Side-chain edits in a minibinder against a BadM/Rrf2 family regulator

The target was a BadM/Rrf2 family transcriptional regulator from Bacillota, or possibly one domain of it.

Target sequence: MRFSTKGRYGLRAMIDLAVYSNGEHVTLASIAERQGISTNYLEQVFSTLRKSGLVKSAKGAQGGYMLSEVPSDIKVGRILRALEGPLSVTDEDDEEVSENESSIRKCIRINVWEKMNKSLNELVDSITLEDLAEDYRKRNGIDSTMYYI

Starting binder sequence: GPGEFVNLDDYASESVQKQLFDLFEEYEDQLYKNFRAFDYIFYLMASDGMTDELAEDFIAELAQFLEDNPDASEAELIAFLDDFAREHGLEEYQ

Predicted structure:
Amino acid sequence: MRFSTKGRYGLRAMIDLAVYSNGEHVTLASIAERQGISTNYLEQVFSTLRKSGLVKSAKGAQGGYMLSEVPSDIKVGRILRALEGPLSVTDEDDEEVSENESSIRKCIRINVWEKMNKSLNELVDSITLEDLAEDYRKRNGIDSTMYYI
Amino acid sequence: GPGEFVNLDDYASESVQKQLFDLFEEYEDQLYKNFRAFDYIFYLMASDGMTDELAEDFIAELAQFLEDNPDASEAELIAFLDDFAREHGLEEYQ
């Protein structure tokens, strides 16, 4: 399994947004500069995130973004599935699982792939955006203060 | 503000977008550091003369350029994009 650039850059952008929001919108340009990502590429990522309900835009995309929910209520798995679709350790399409599937492939799918997929999804659903934001703040010497207006 | 961001949903089919993002995956190491060239790609995708058919040709030619020139500088990549724009009557970036 390999995460796309959209997934990897999108997760970085969401952490940046969580860390630097301070209760206000964060411009795409500022996220792009801090994270070293093309601004236009980041717009594609945020368009997907906005459609999924994870972020809200202000004055269209040029006005910046904010999280739709507090970071502690946003599971990493929700971010990744918004950007990647269903998370699977294999590249096999579920449509390949037909009534003609060989018994050895079905054995492996049920007993290995499906169990690995369940564990993967449970893992990413056990991590919140706040967990990542707090780790990032600690590593970069950023004092975090909860700020609600 | 200055410099509107390109949203490909407004300019390219889902098929073309998938092909373009597959190219970005394949050549990430060559593209992600070259921000001006990266923005130019989006600018061309948003050009009035960029049909889906021409966009598929653009993606194929860009992939071939990146494959043949793994050490290309940003200036060399921009020169390729300029040449494509001129050849096809598209507006050059800046």
């Amino acid at each position: 399994m390999r995460f796309s650039t959209k997934g990897r850059y999108g997760l970085r952008a969401m952490i940046d947004l969580a860390v630097y929001s301070n209760g206000e919108h964060v411009t795409l340009a500022s996220i792009a500069e801090r994270q070293g990502i093309s601004t236009n590429y980041l717009e594609q990522v945020f368009s997907t995130l906005r459609k999924s309900g994870l972020v809200k835009s202000a004055k269209g995309a040029q006005g910046g973004y904010m999280l739709s929910e507090v970071p502690s209520d946003i599971k990493v798995g929700r971010i990744l599935r918004a950007l990647e679709g269903p998370l699977s350790v294999t590249d096999e399409d579920d449509e390949e699982v037909s009534e003609n599937e060989s018994s050895i492939r079905k054995c492996i799918r049920i007993n290995v792939w499906e169990k690995m997929n369940k564990s993967l999804n449970e893992l990413v659903d056990s991590i919140t955006l706040e967990d990542l934001a707090e780790d990032y703040r600690k590593r970069n010497g950023i004092d975090s203060t909860m700020y609600y207006i | 503000g200055p410099g509107e961001f390109v949203n490909l949903d407004d300019y390219a089919s889902e098929s073309v977008q998938k092909q373009l993002f597959d190219l970005f995956e394949e050549y990430e190491d060559q593209l992600y550091k070259n921000f001006r060239a990266f923005d130019y790609i989006f600018y061309l995708m948003a050009s009035d003369g960029m049909t889906d058919e021409l966009a598929e040709d653009f993606i194929a030619e860009l992939a071939q350029f990146l494959e043949d020139n793994p050490d290309a500088s940003e200036a060399e990549l921009i020169a390729f994009l300029d040449d494509f724009a001129r050849e096809h009557g598209l507006e050059e970036y800046q």

All structures and binding outcomes described here were computed, and none was measured.

Trial 1, V6L/F21H, greatly reduced predicted binding relative to the starting design. Binder V6, in a loop, had made backbone hydrogen bonds to target N40 and Q44, while F21 on binder helix 1 lay against target Y41 and Q44. The variant could not be placed reliably on the target, so its contacts were unknown. Leucine can in principle make the same backbone bonds as valine, which casts suspicion on the smaller, more polar histidine, but the edits were not tested separately.

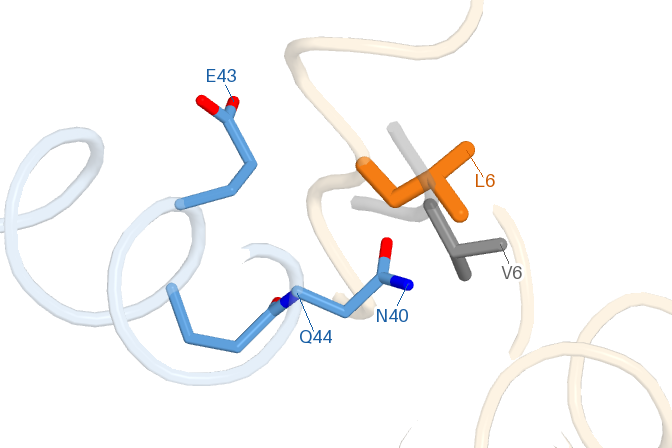
V6L, with the variant overlaid on the earlier pose, showing the old side chain in gray, the new one in orange and target N40, E43 and Q44 in blue. Only one of the repeated predictions is pictured each time, with dashes for its possible hydrogen bonds; the discussion ignores those that don't recur across predictions.

In trial 2, E28N/F42D gave a far poorer predicted binder. E28 on binder helix 1 had touched target T5, formed a salt bridge with R8 and hydrogen-bonded to Y9. F42 on binder helix 2 had covered target N40, Y41 and Q44. No dependable complex emerged for the variant. Asparagine lacks the charge for a salt bridge and aspartate has none of a phenyl ring's nonpolar surface, so either edit could have been responsible.

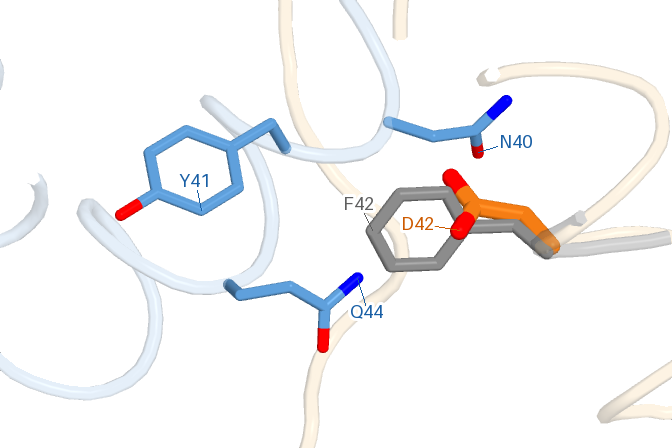
F42D superimposed on the earlier pose, beside target N40, Y41 and Q44.

Trial 3 introduced V6E/F38Q, and predicted affinity decreased. Binder F38, on helix 2, had rested against target S38 and Y41, and loop residue V6 had bonded through its backbone to target N40 and Q44. The new binding mode was uncertain. Glutamine may have been too polar a partner for the tyrosine ring, or the added glutamate may have been unwelcome near target E43.

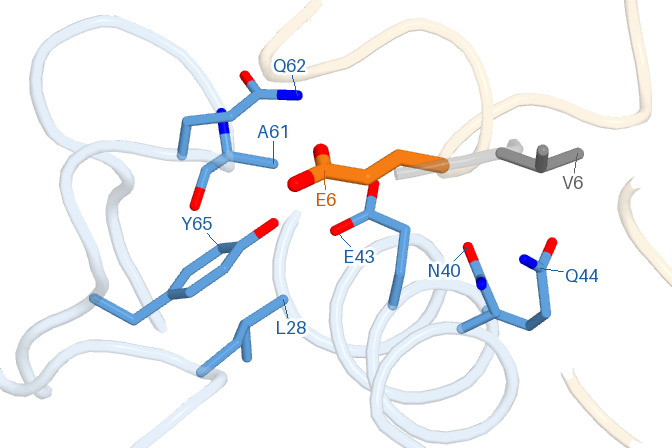
V6E overlaid on the earlier pose, among target residues including N40, E43 and Q44.

With D39L alone, trial 4 produced a design much less likely to bind, by the model. The aspartate on binder helix 2 had hydrogen-bonded to target S38 and N40. Leucine has a similar branched shape, but its side chain cannot accept hydrogen bonds. Although the variant had no trustworthy pose to inspect, the result suggested that this spot needed polar atoms to pair with the target's hydroxyl and amide groups.

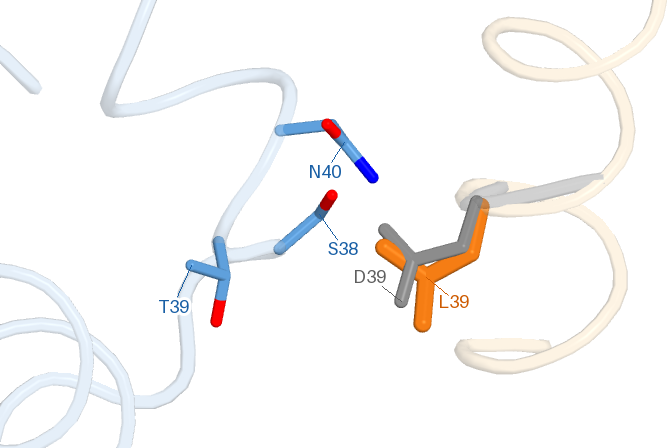
D39L placed on the earlier pose, with target S38, T39 and N40.

Trial 5, F42L, was predicted to be strongly deleterious. The binder's ring had spanned target N40, Y41 and Q44, and with leucine there the model found no convincing arrangement. Since leucine is also hydrophobic, greasiness alone was apparently insufficient, and the size or flat face of phenylalanine probably mattered. Losing that ring could also have been enough to explain trial 2.

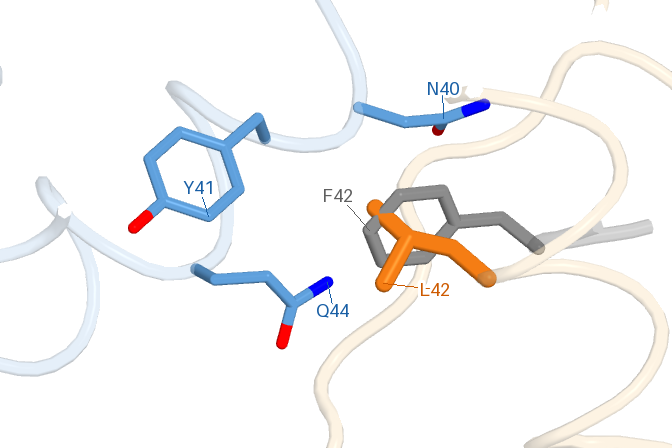
F42L next to target N40, Y41 and Q44.

Trial 6 tested F24E, and predicted affinity decreased sharply. Binder F24, on helix 1, had leaned on target Y41, as had binder F21, F38 and F42. The variant's placement was unresolved, but a charge within this aromatic cluster would probably be costly to strip of water, in addition to removing a ring. The starting design remained the running best.

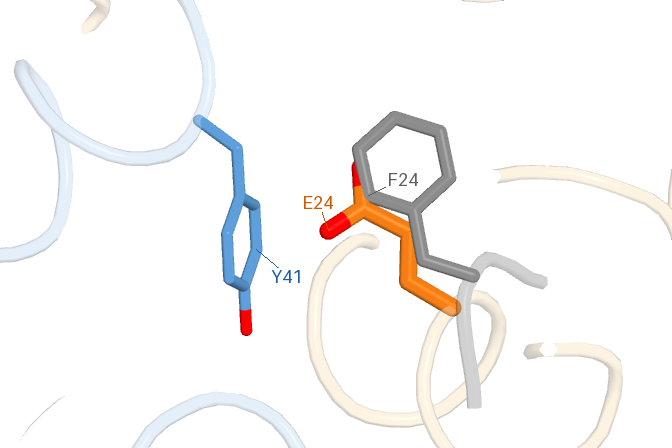
F24E and target Y41.

In trial 7, F5Y/Y32M improved predicted binding and became the running best. Both positions lay in binder loops. Y5 kept the phenylalanine's contacts with target L28, T39 and E43 but lost those with A61 and Q62. Binder M32 still met target Y9, as the tyrosine had, and also reached Y41. A flexible methionine fitting against both target tyrosines was a plausible source of the gain, though neither edit could be credited alone.

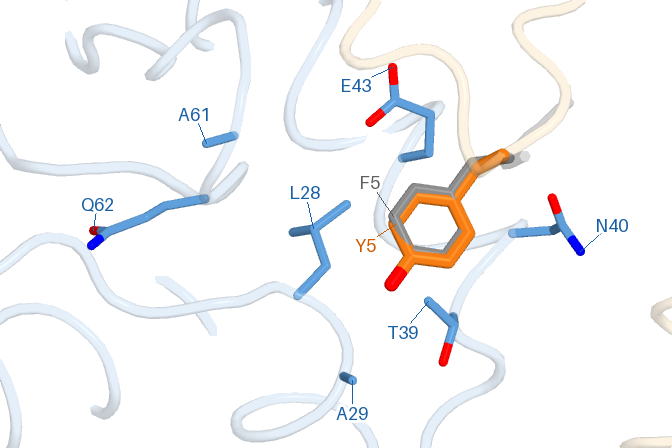
F5Y among target residues including L28, T39, E43, A61 and Q62.

Trial 8 added Y5R/N7D to that design and yielded a poorer predicted binder, so neither edit was kept. In the binder loop, R5 retained contact with target E43 but gave up L28 and T39. Binder N7 had only grazed target E43, Q44, S47 and R50, whereas D7 put a negative charge close to E43. Repulsion between the carboxylates, a poor fit for arginine, or both may have contributed.

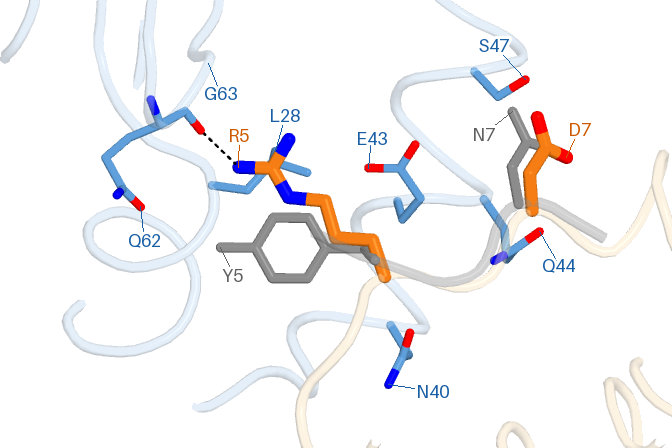
Y5R and N7D with nearby target residues, including L28, E43, Q44 and S47.

Trial 9, L8I, reduced predicted binding and was set aside. This binder loop residue kept its backbone hydrogen bond to target Q44, but the isoleucine no longer nestled against Q44 as leucine did in the running best. The two side chains have the same composition, so the likely issue was shape: isoleucine branches closer to the backbone and carries less bulk at its tip.

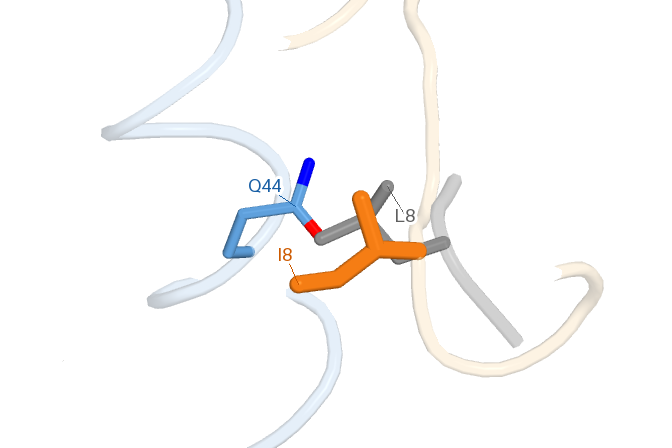
L8I beside target Q44.

In trial 10, E25D increased predicted affinity and was carried forward. Both versions of this binder helix 1 residue sat against target S4 and hydrogen-bonded to T5, including its backbone, so the contacts did not explain the difference. Carboxylates generally suit the exposed backbone NH groups at the start of a helix, and the shorter aspartate may have reached T5 with less flexibility to give up.

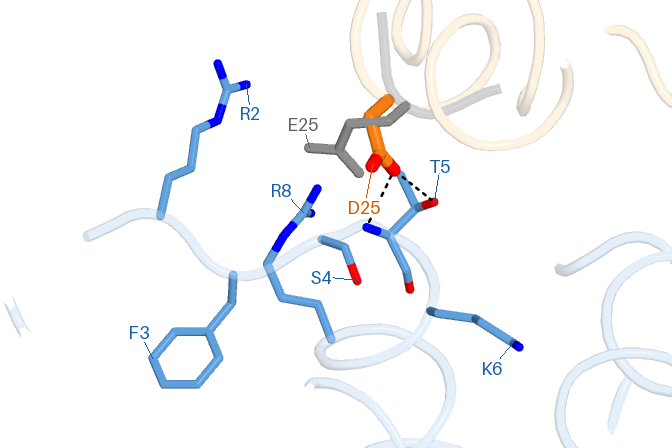
E25D with target residues including S4, T5, K6 and R8.

Trial 11 combined E28L/F35Y, and the design was less likely to bind, by the model. Binder L28 still touched target T5 and Y9, but the glutamate's salt bridge to R8 and hydrogen bond to Y9 were gone. On binder helix 2, F35 had lain over target G36 and I37, while Y35 made no consistent contact. Elsewhere, binder N7 gained a hydrogen bond to target S47, binder D25 settled against target T5, and binder M32 exchanged target T5 for I37. These shifts apparently did not offset the losses at one or both edited sites, and the pair was dropped.

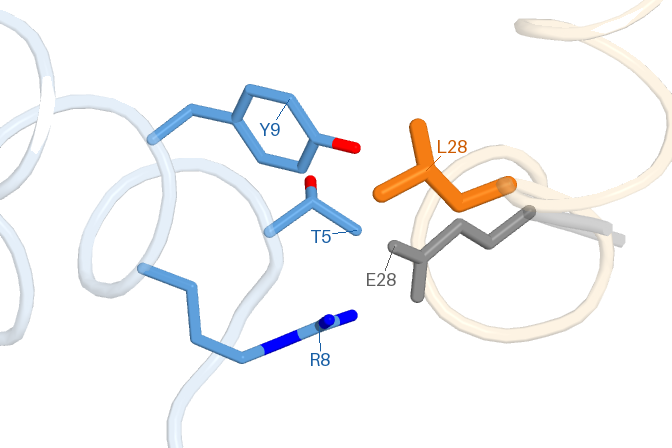
E28L facing target T5, R8 and Y9.

Trial 12, F21Y/D39R, greatly decreased predicted affinity and left the running best unchanged. Binder F21 had contacted target K6, Y41 and Q44, of which Y21 kept only Y41. Binder R39 lay against target N40 without the aspartate's hydrogen bonds to S38 and N40. Binder V6 also lost its backbone bond to target N40, although binder N7 gained a bond to target S47. Trial 4 made position 39 the likelier cause, but the added hydroxyl at position 21 could also have hurt.

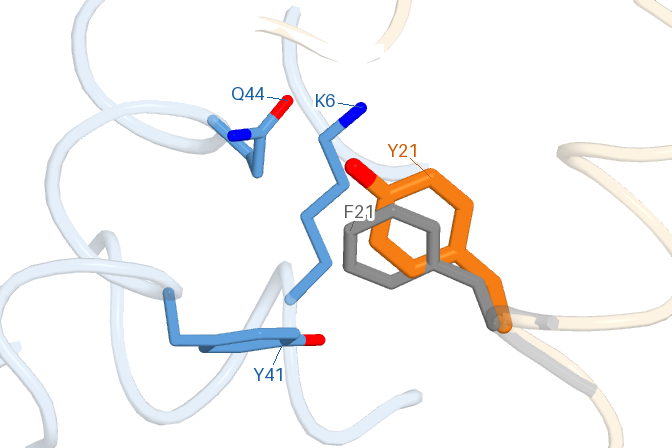
F21Y with target K6, Y41 and Q44.

With F35L, trial 13 gave a better predicted binder, which became the running best. Binder L35 kept the contacts with target G36 and I37 and extended along that loop to S38. Binder Y5 reached target Q62, binder N7 hydrogen-bonded to target S47, and binder D39 added a bond to the backbone of target N40, while binder M32 lost touch with target T5. The smaller side chain may have fitted the target loop better than either aromatic ring tried there, letting its neighbors settle.

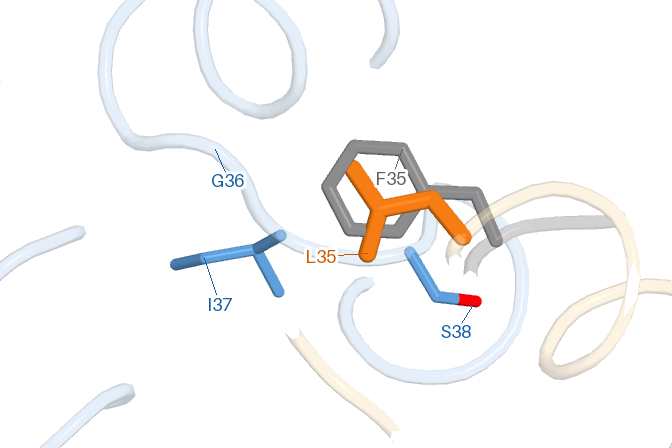
F35L alongside target G36, I37 and S38.

Trial 14, Y5L/F38M, was predicted to be beneficial, and both edits were kept. Binder L5 touched only target T39, giving up L28, E43 and Q62, while binder M38 preserved the phenylalanine's contacts with target S38 and Y41. Binder L35 lost target S38, and binder D39 lost its bond to the backbone of target N40. These sparser contacts did not account for the improvement. Methionine may have offered an adaptable nonpolar surface that the glutamine of trial 3 lacked, but neither was tested alone.

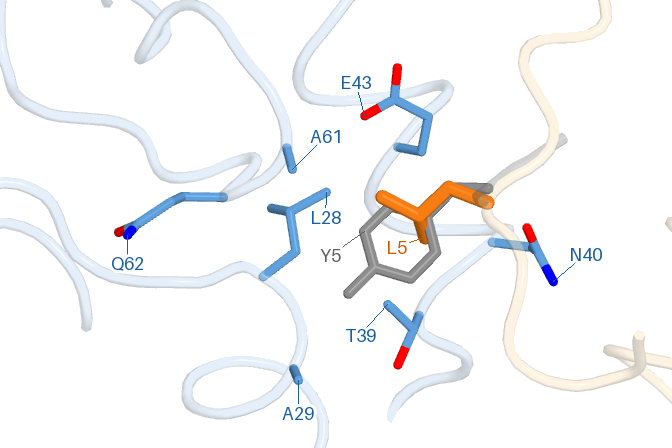
Y5L among target residues including L28, T39, E43 and Q62.

Trial 15 made the edits D39E/F42R, and predicted binding was severely reduced. On binder helix 2, D39 had hydrogen-bonded to target S38 and N40, and F42 had covered target N40, Y41 and Q44. The variant gave no credible bound structure. Glutamate kept the charge but may have been too long, and arginine replaced a ring for which even leucine had been a poor substitute. That second edit could have sufficed, leaving the tolerance for glutamate unsettled. Neither was retained.

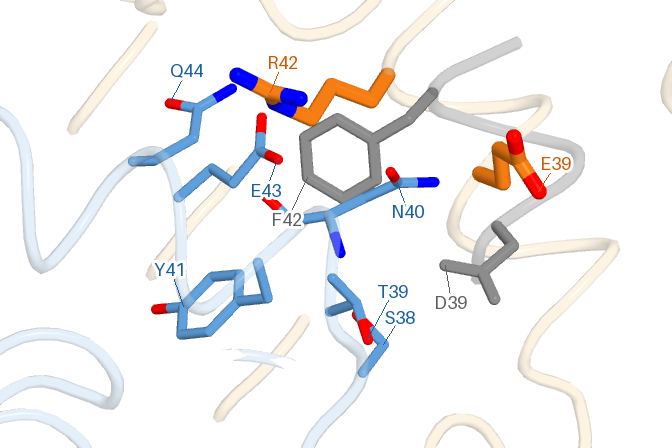
F42R and D39E with target residues including S38, N40, Y41 and Q44.

The best design overall came from trial 14. It carried F5L/E25D/Y32M/F35L/F38M relative to the start and was a far better predicted binder, with a confidently modelled interface.

Final binder sequence: GPGELVNLDDYASESVQKQLFDLFDEYEDQLMKNLRAMDYIFYLMASDGMTDELAEDFIAELAQFLEDNPDASEAELIAFLDDFAREHGLEEYQ

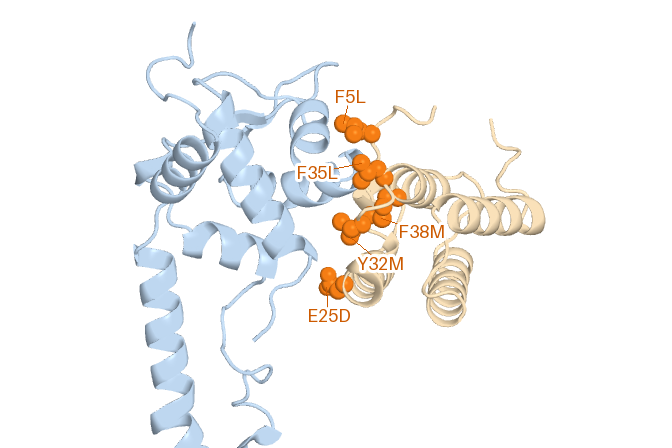
The final complex, with the target in pale blue, the binder in pale orange and side chains that differ from the start as orange spheres.

Taken together, the predictions favored a nonpolar enclosure around target Y41, formed by binder F21, F24, M32, M38 and F42. Single edits supported phenylalanine at positions 24 and 42, while the evidence for F21 and the methionines came from paired edits. Leucine was preferred at binder position 35, against target G36 and I37, and an uncharged side chain such as leucine suited binder position 5, beside target T39.

Around that core, the favored binder had aspartate at 39 for target S38 and N40, aspartate at 25 for target T5 and, less certainly, glutamate at 28 for target R8 and Y9. Its loop held target N40 and Q44 through backbone bonds from V6 and L8. Binder N7 bonded to target S47, and binder D9, which was never varied, formed a salt bridge with target K51.

The predictions argued against putting charge into the cluster around target Y41, removing the ring at binder position 42, giving up the hydrogen bonds of binder D39 or using isoleucine at binder position 8. More tentatively, they also disfavored an acidic side chain next to target E43.